# Side-chain preferences of a helical minibinder against GEO10396p1

A cysteine in a short loop stands out in the largely helical binding site on GEO10396p1, a protein from the melanogaster group of flies. All structures and outcomes described here are computational predictions, and none comes from an assay.

The target sequence, which may be one domain of the protein, is: MSSSSSEAIQLQTNDGVIHTVDMRFALQICPVRNMIMQERQKNLHTDDVIPLPRVDAKNLRFIIKWWTSVQNLDENLLTMGKRKLKQLLTAEHANHQFLLQIILAADYLQMEKFLLISTHLMADALNECESVEEIRRKFFWNKV

The starting design, a minibinder of 63 residues, is: MMRVLEEIYDLFLEKAKRKYLGDLKKAEEEGEETVEEVERKYAEELYEIEKKFKVLVEAAEKQ

Here is the predicted structure of the unmutated complex.
Amino acid sequence: MSSSSSEAIQLQTNDGVIHTVDMRFALQICPVRNMIMQERQKNLHTDDVIPLPRVDAKNLRFIIKWWTSVQNLDENLLTMGKRKLKQLLTAEHANHQFLLQIILAADYLQMEKFLLISTHLMADALNECESVEEIRRKFFWNKV
Amino acid sequence: MMRVLEEIYDLFLEKAKRKYLGDLKKAEEEGEETVEEVERKYAEELYEIEKKFKVLVEAAEKQ
């Protein structure tokens, strides 16, 4: 009973920000899940902060927001998860560069369901572009 | 990173292939286009996919 209020894990993104996240979300991250399972087999205390050296706070917050919106969906996860992702990207006024950034962050975190859905969305976005110049504007606008 | 980019590339190719097979069926059944024209359009689409994918790879490498 005393540990039920601590069903949360502290993650530190590469910008130093510490995020207290739900255990359910933490278990979606393969290296974090493996660490948690190893500590439980040894009955170790789990209050350590787990570093995420290749993920920044903005990307992590976005991924958590998406996961929270889809965690109770049982079927059609690809279709509904993609719809939710598109809705969140629109609400954040995110560009294609941001979508690429969160895909690469999720790949580092080994979040297979998010990767499936986000790669489908990226493929759709590229298919909707009529030219290479349109794609370059969407990915390199802020780096010219 | 390369695994993710390859998955995106494969999805891009899959959509093009599905369109090609549909267009080919219409050419054989309805005759609005020749099979040669459908194949030419598919080849052109594959070239465009390659060019677009190179931009994606470039963007990923600059991250």

That cysteine is the target's Cys129. The binder's second helix runs past it and along target Ile135, Arg136, Phe139 and Phe140, while the first helix lies against target Ile103, Asp107 and the stretch from Thr119 to Asn127. Each step makes one mutation in the template, meaning the best design so far, and is compared with that template.

## 1. E7K

E7K has a strongly negative predicted effect. Binder Glu7, in the first helix, only grazes target Thr119, yet with lysine there the binder cannot be placed reliably. Reversing the charge may upset the local electrostatics, but the contacts do not explain so large a loss. Glu7 stays.

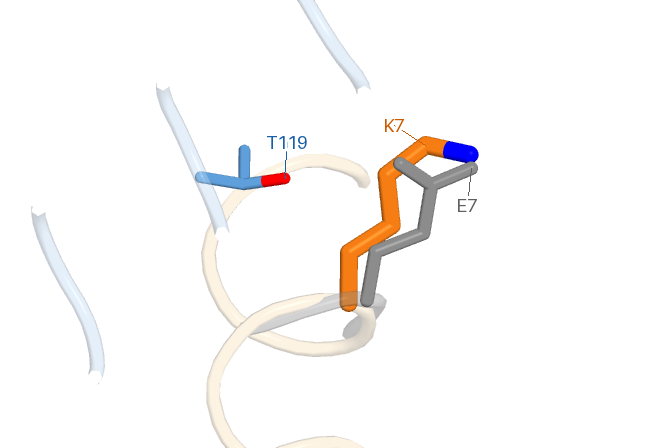
E7K beside target Thr119, with the old side chain in gray, the new one in orange and the target in blue. The close-ups each come from a single predicted structure, whose polar contacts are dashed; some don't hold up in repeat predictions, and the text doesn't count them.

## 2. K52M

K52M is predicted to destabilize the complex greatly and is dropped. From the second helix, binder Lys52 hydrogen-bonds to the backbone of target Cys129 and rests against Ile135. The methionine variant has no dependable binding mode. Methionine has a similar reach but lacks the amino group, which suggests that the bond to the loop matters.

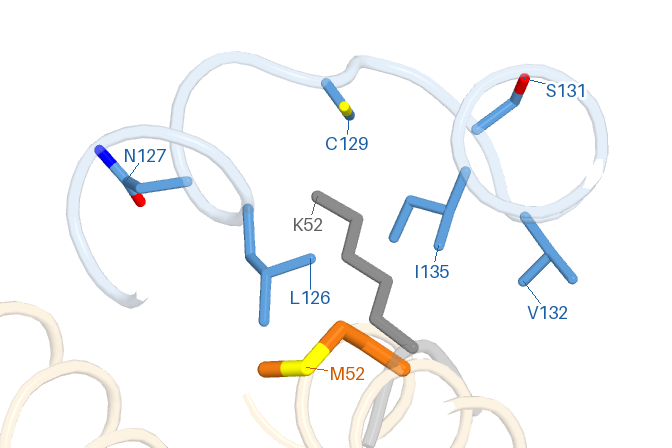
K52M laid onto the template's pose, near target Leu126, Cys129 and Ile135.

## 3. E48L

With E48L, the modelled interface improves. Binder Glu48, in the second helix, has no lasting contact with the target, whereas leucine lightly touches target Glu130 and Val132. The gain may come from removing a negative charge near Glu130, or from offering a nonpolar neighbour to Val132. E48L enters the template.

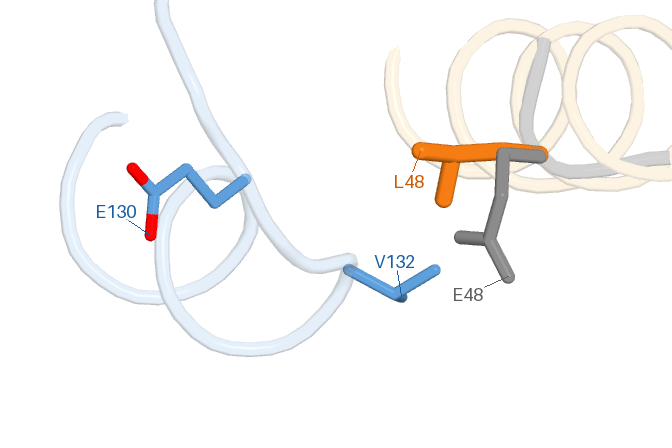
E48L with target Glu130 and Val132.

## 4. E7L

The modelled interface deteriorates sharply with E7L. As with lysine, replacing binder Glu7 leaves no trustworthy placement, although the glutamate hardly meets target Thr119. Since both a positive and a neutral replacement fare badly, the carboxylate itself may be useful, in a way the contacts do not reveal. The template is unchanged.

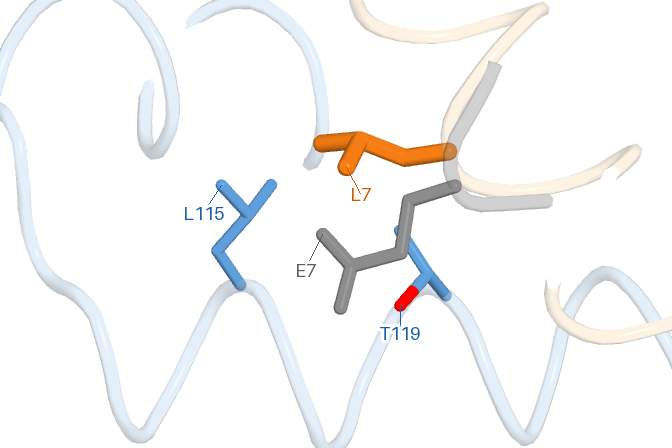
E7L with target Leu115 and Thr119.

## 5. K62W

K62W has an essentially neutral predicted effect. Binder Lys62 lies against target Phe140 at the end of the second helix, and tryptophan does the same. Elsewhere, binder Arg3 loses its salt bridge to target Glu112. An aromatic partner for Phe140 brings no net advantage, so Lys62 remains.

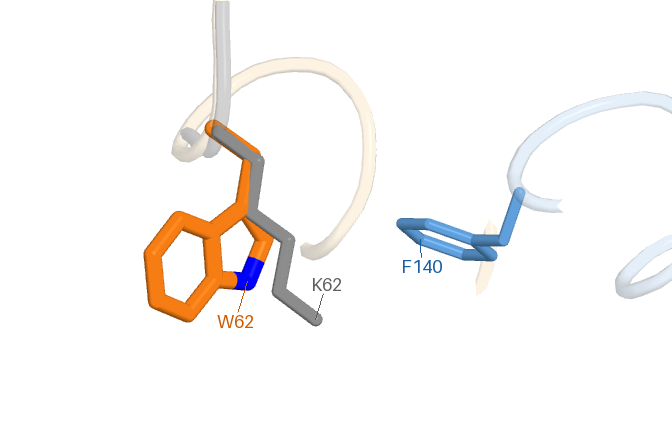
K62W next to target Phe140.

## 6. K62A

K62A leaves the predicted stability of the complex about the same and is not adopted. Alanine gives up the lysine's packing against target Phe140 and only brushes that residue and Lys143. With both a large and a small replacement tolerated, binder position 62 appears to contribute little.

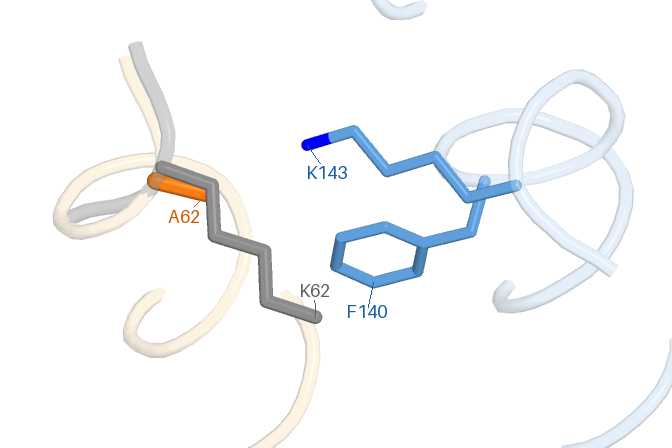
K62A with target Phe140 and Lys143.

## 7. M1S

M1S is predicted to stabilize the complex and is carried forward. At the binder's N-terminus, Met1 leans on target Leu104 and makes a backbone hydrogen bond to Asp107. Serine touches both only lightly, and the salt bridge from binder Arg3 to target Glu112 disappears. These thinner contacts do not account for the gain. Serine often caps the start of a helix, which is one possible reason.

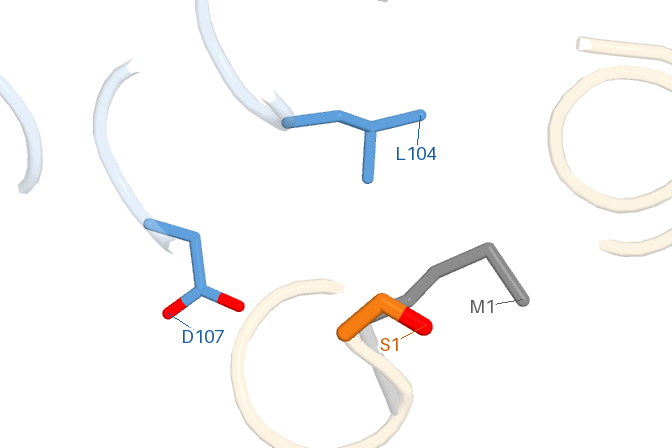
M1S with target Leu104 and Asp107.

## 8. V55Y

The predicted effect of V55Y is strongly negative. Binder Val55, in the second helix, sits against target Ile135 and Arg136. Tyrosine keeps both, reaches Val132 and hydrogen-bonds to Arg136, while binder Lys52 gains contact with target Leu126. However, binder Glu58 loses its salt bridge to Arg136, and binder Ala59 comes away from target Phe140. The ring seems to make its contacts at the expense of more valuable ones, and Val55 stays.

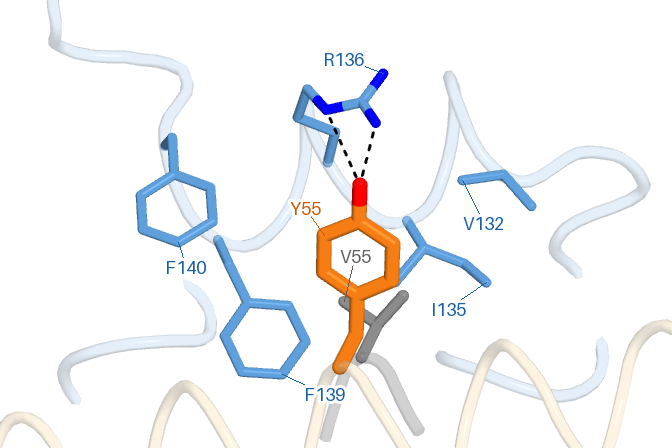
V55Y among target Val132, Ile135, Arg136, Phe139 and Phe140.

## 9. A60I

A60I makes the modelled interface deteriorate greatly. Binder Ala60, late in the second helix, just reaches target Leu100 and Leu104. Isoleucine settles against Leu100, and binder Val55 gains target Phe140, but binder Leu56 loses Leu100 and binder Ile8 loses target Ala123. The branched side chain probably acts as a wedge that shifts both helices. The template keeps alanine.

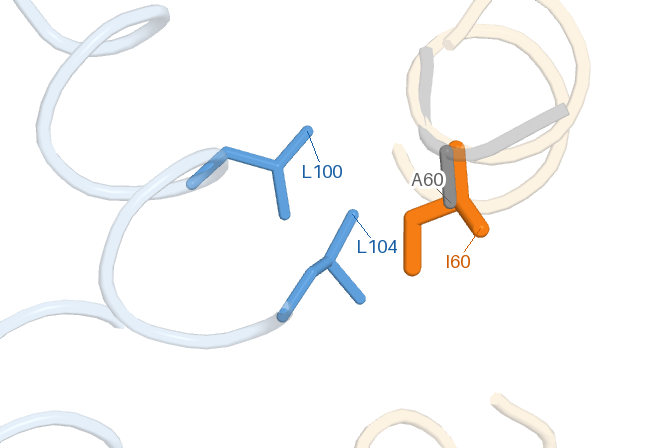
A60I with target Leu100 and Leu104.

## 10. V4Y

V4Y is predicted to destabilize the complex and is set aside. Binder Val4, in the first helix, fits against target Ile103 and Asp107, and tyrosine adds Leu104. In exchange, binder Arg3 loses its salt bridge to Asp107 and binder Leu56 parts from target Leu100. The space appears better matched to a compact side chain than to a ring.

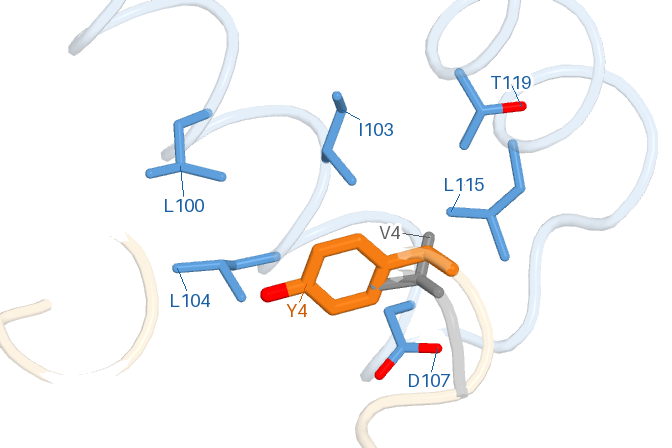
V4Y with nearby target residues, including Ile103, Leu104 and Asp107.

## 11. Q63Y

With Q63Y, the modelled interface is neither better nor worse. The binder's C-terminal Gln63 lies on target Gln101 and Leu104. Tyrosine preserves these contacts and adds a hydrogen bond to target Asn59. Such a bond at a chain end may be worth little, since water competes for both partners. Gln63 is retained.

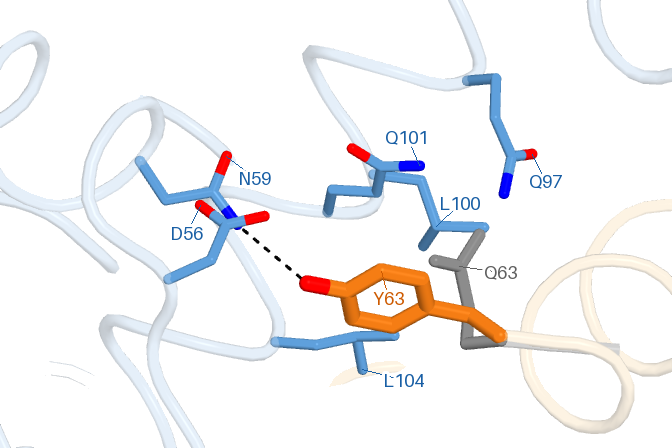
Q63Y with target residues including Asn59, Gln101 and Leu104.

## 12. L5W

L5W has a large negative predicted effect. Binder Leu5, in the first helix, skims target Leu100, whereas tryptophan presses on Leu100 and Leu104. Binder Val4 trades target Ile103 for Leu115, and binder Arg3 loses its salt bridge to target Asp107. Binder Val55 and Leu56 pick up target Phe140 and Met122, respectively. Such widespread changes suggest that the indole pushes the binder into a poorer fit, and Leu5 stays.

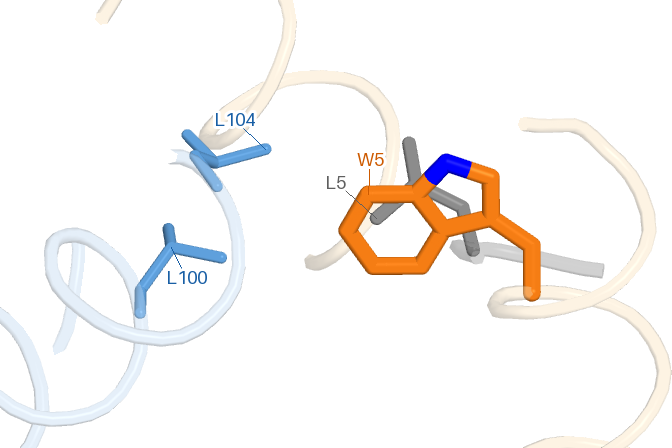
L5W with target Leu100 and Leu104.

## 13. E58S

The modelled interface deteriorates with E58S. Binder Glu58, in the second helix, forms a salt bridge with target Arg136 and lies against Phe140. Short, uncharged serine loses the bridge and scarcely reaches the ring. Binder Val55 gains contact with Phe140, apparently without making up the difference. Glu58 is kept.

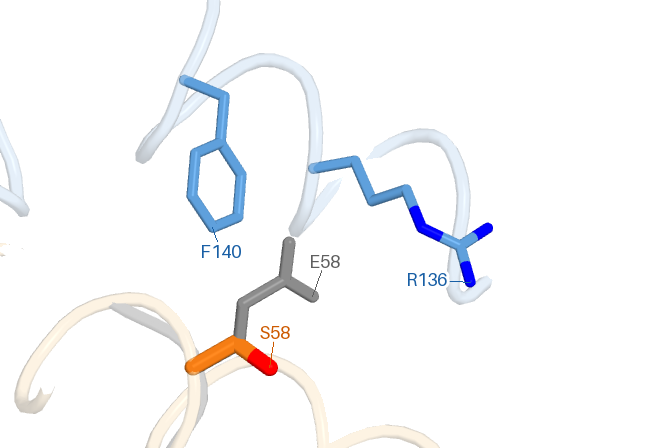
E58S with target Arg136 and Phe140.

## 14. K52W

K52W is predicted to destabilize the complex severely and is discarded. In the current template, binder Lys52 hydrogen-bonds to the backbones of target Leu126 and Cys129 and nestles against Cys129 and Ile135. No convincing arrangement emerges with tryptophan. Its rigid ring presumably cannot reach these backbone groups as a flexible lysine can.

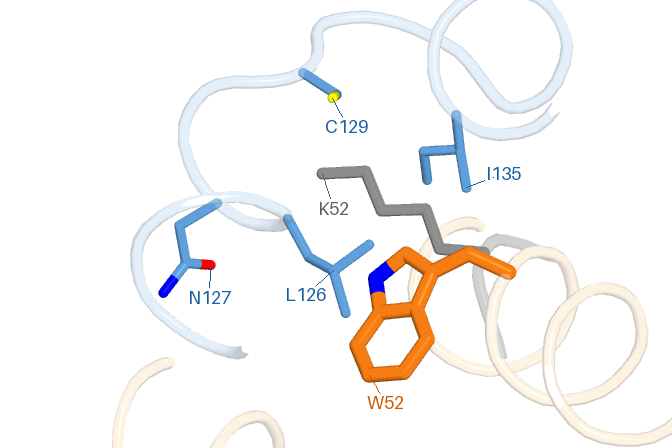
K52W with target Leu126, Asn127, Cys129 and Ile135.

## 15. K52I

For K52I, the predicted effect is strongly negative. Isoleucine cannot reproduce the lysine's hydrogen bonds to the target backbone, and the binder's position becomes uncertain. Methionine, tryptophan and isoleucine differ widely in shape, so the likeliest common cause is the missing ammonium group, which suits the free carbonyls where a helix ends. Lys52 remains.

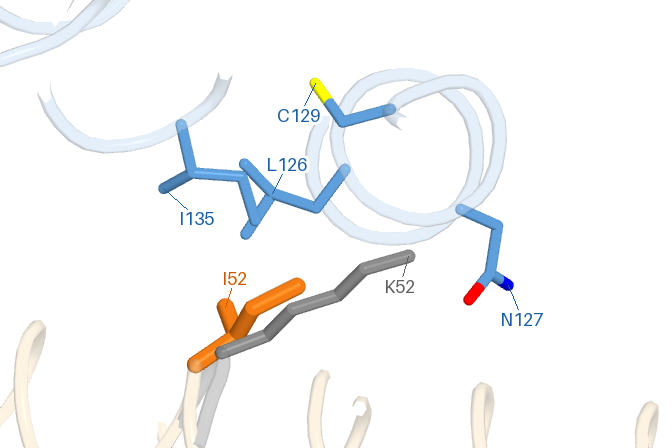
K52I overlaid on the template's pose, with target Leu126, Asn127, Cys129 and Ile135.

## 16. F12A

With F12A, the modelled interface improves greatly. Binder Phe12, in the first helix, covers target Ala123, Leu126 and Asn127, whereas Ala12 makes a backbone hydrogen bond to Asn127. Binder Lys15 now hydrogen-bonds to target His120 and rests on Ala123, though it also nears the like charge of target Lys82. Binder Leu11 and Leu56 lose contact with target Ala123 and Leu126, respectively. Removing the ring may let this end of the helix settle closer and form polar contacts. F12A joins the template.

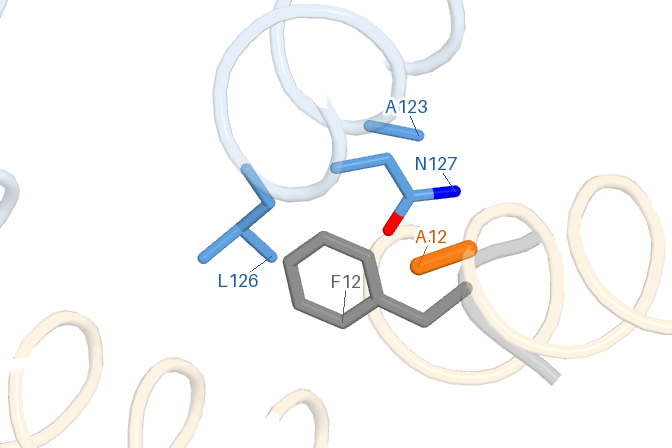
F12A with target Ala123, Leu126 and Asn127.

## 17. I8R

I8R is predicted to destabilize the complex by a wide margin. Binder Ile8, in the first helix, is surrounded by target Ile103, Thr119, Met122 and Ala123. With arginine, no credible docking is found, probably because a long, charged side chain is costly to bury in this mostly nonpolar patch. Ile8 stays.

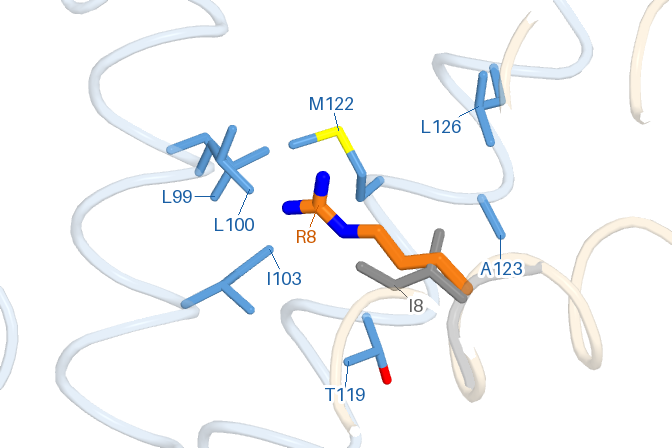
I8R laid onto the template's pose, among target Ile103, Thr119, Met122 and Ala123.

## 18. R3A

The predicted effect of R3A is about neutral. Binder Arg3, early in the first helix, forms a salt bridge with target Asp107, while alanine makes no persistent contact. The bridge seems dispensable, so its loss alone is unlikely to explain the outcomes of V4Y and L5W. The template keeps Arg3.

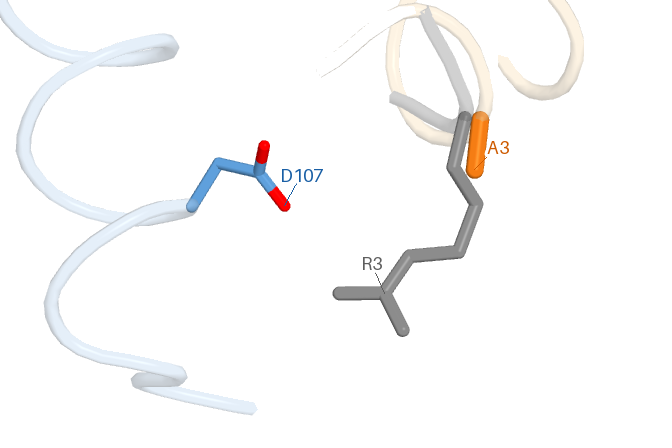
R3A beside target Asp107.

## The final design and what the target favors

The best design overall carries M1S, F12A and E48L. It is predicted to bind far better than the starting design, and its interface is modelled with confidence.

Its sequence is: SMRVLEEIYDLALEKAKRKYLGDLKKAEEEGEETVEEVERKYAEELYLIEKKFKVLVEAAEKQ

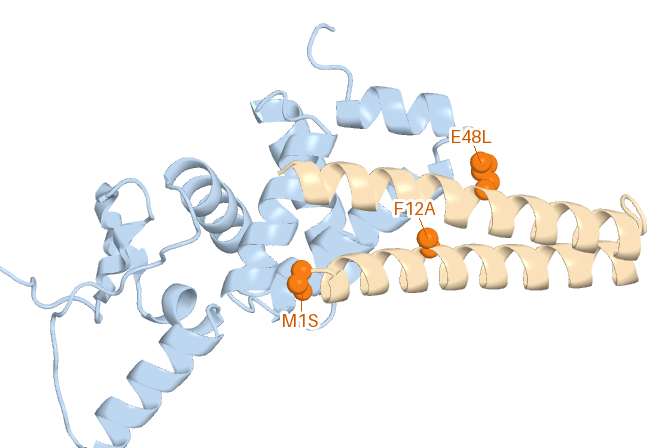
The final complex, with the target in pale blue, the binder in pale orange and the side chains changed by M1S, F12A and E48L as orange spheres.

The predictions favor a core of small and medium aliphatic side chains. On the binder's first helix, Val4, Ile8 and Leu11 cover target Ile103 and the helix around Thr119. On the second, Val55, Leu56, Ala59 and Ala60 meet target Leu100, Met122, Ile135, Phe139 and Phe140.

Around this core, they favor lysine at binder position 52 to hold the backbone of target Leu126 and Cys129, and glutamate at 58 to pair with target Arg136. Glutamate at 7 is also preferred, for reasons that remain unclear. Alanine at 12 does much better than phenylalanine, and in the final model binder Lys15 engages target His120 and forms a salt bridge with Asp124. At the edges of that model, binder Ser1 hydrogen-bonds to target Asp107, and binder Leu48 lies on target Glu130 and Ser131.

Binder positions 3, 62 and 63 tolerate the replacements tried. The predictions argue against a charge like arginine's at 8, nonpolar replacements at 52, and extra bulk at 4, 5, 55 or 60, where larger side chains add contacts locally but displace others across the interface.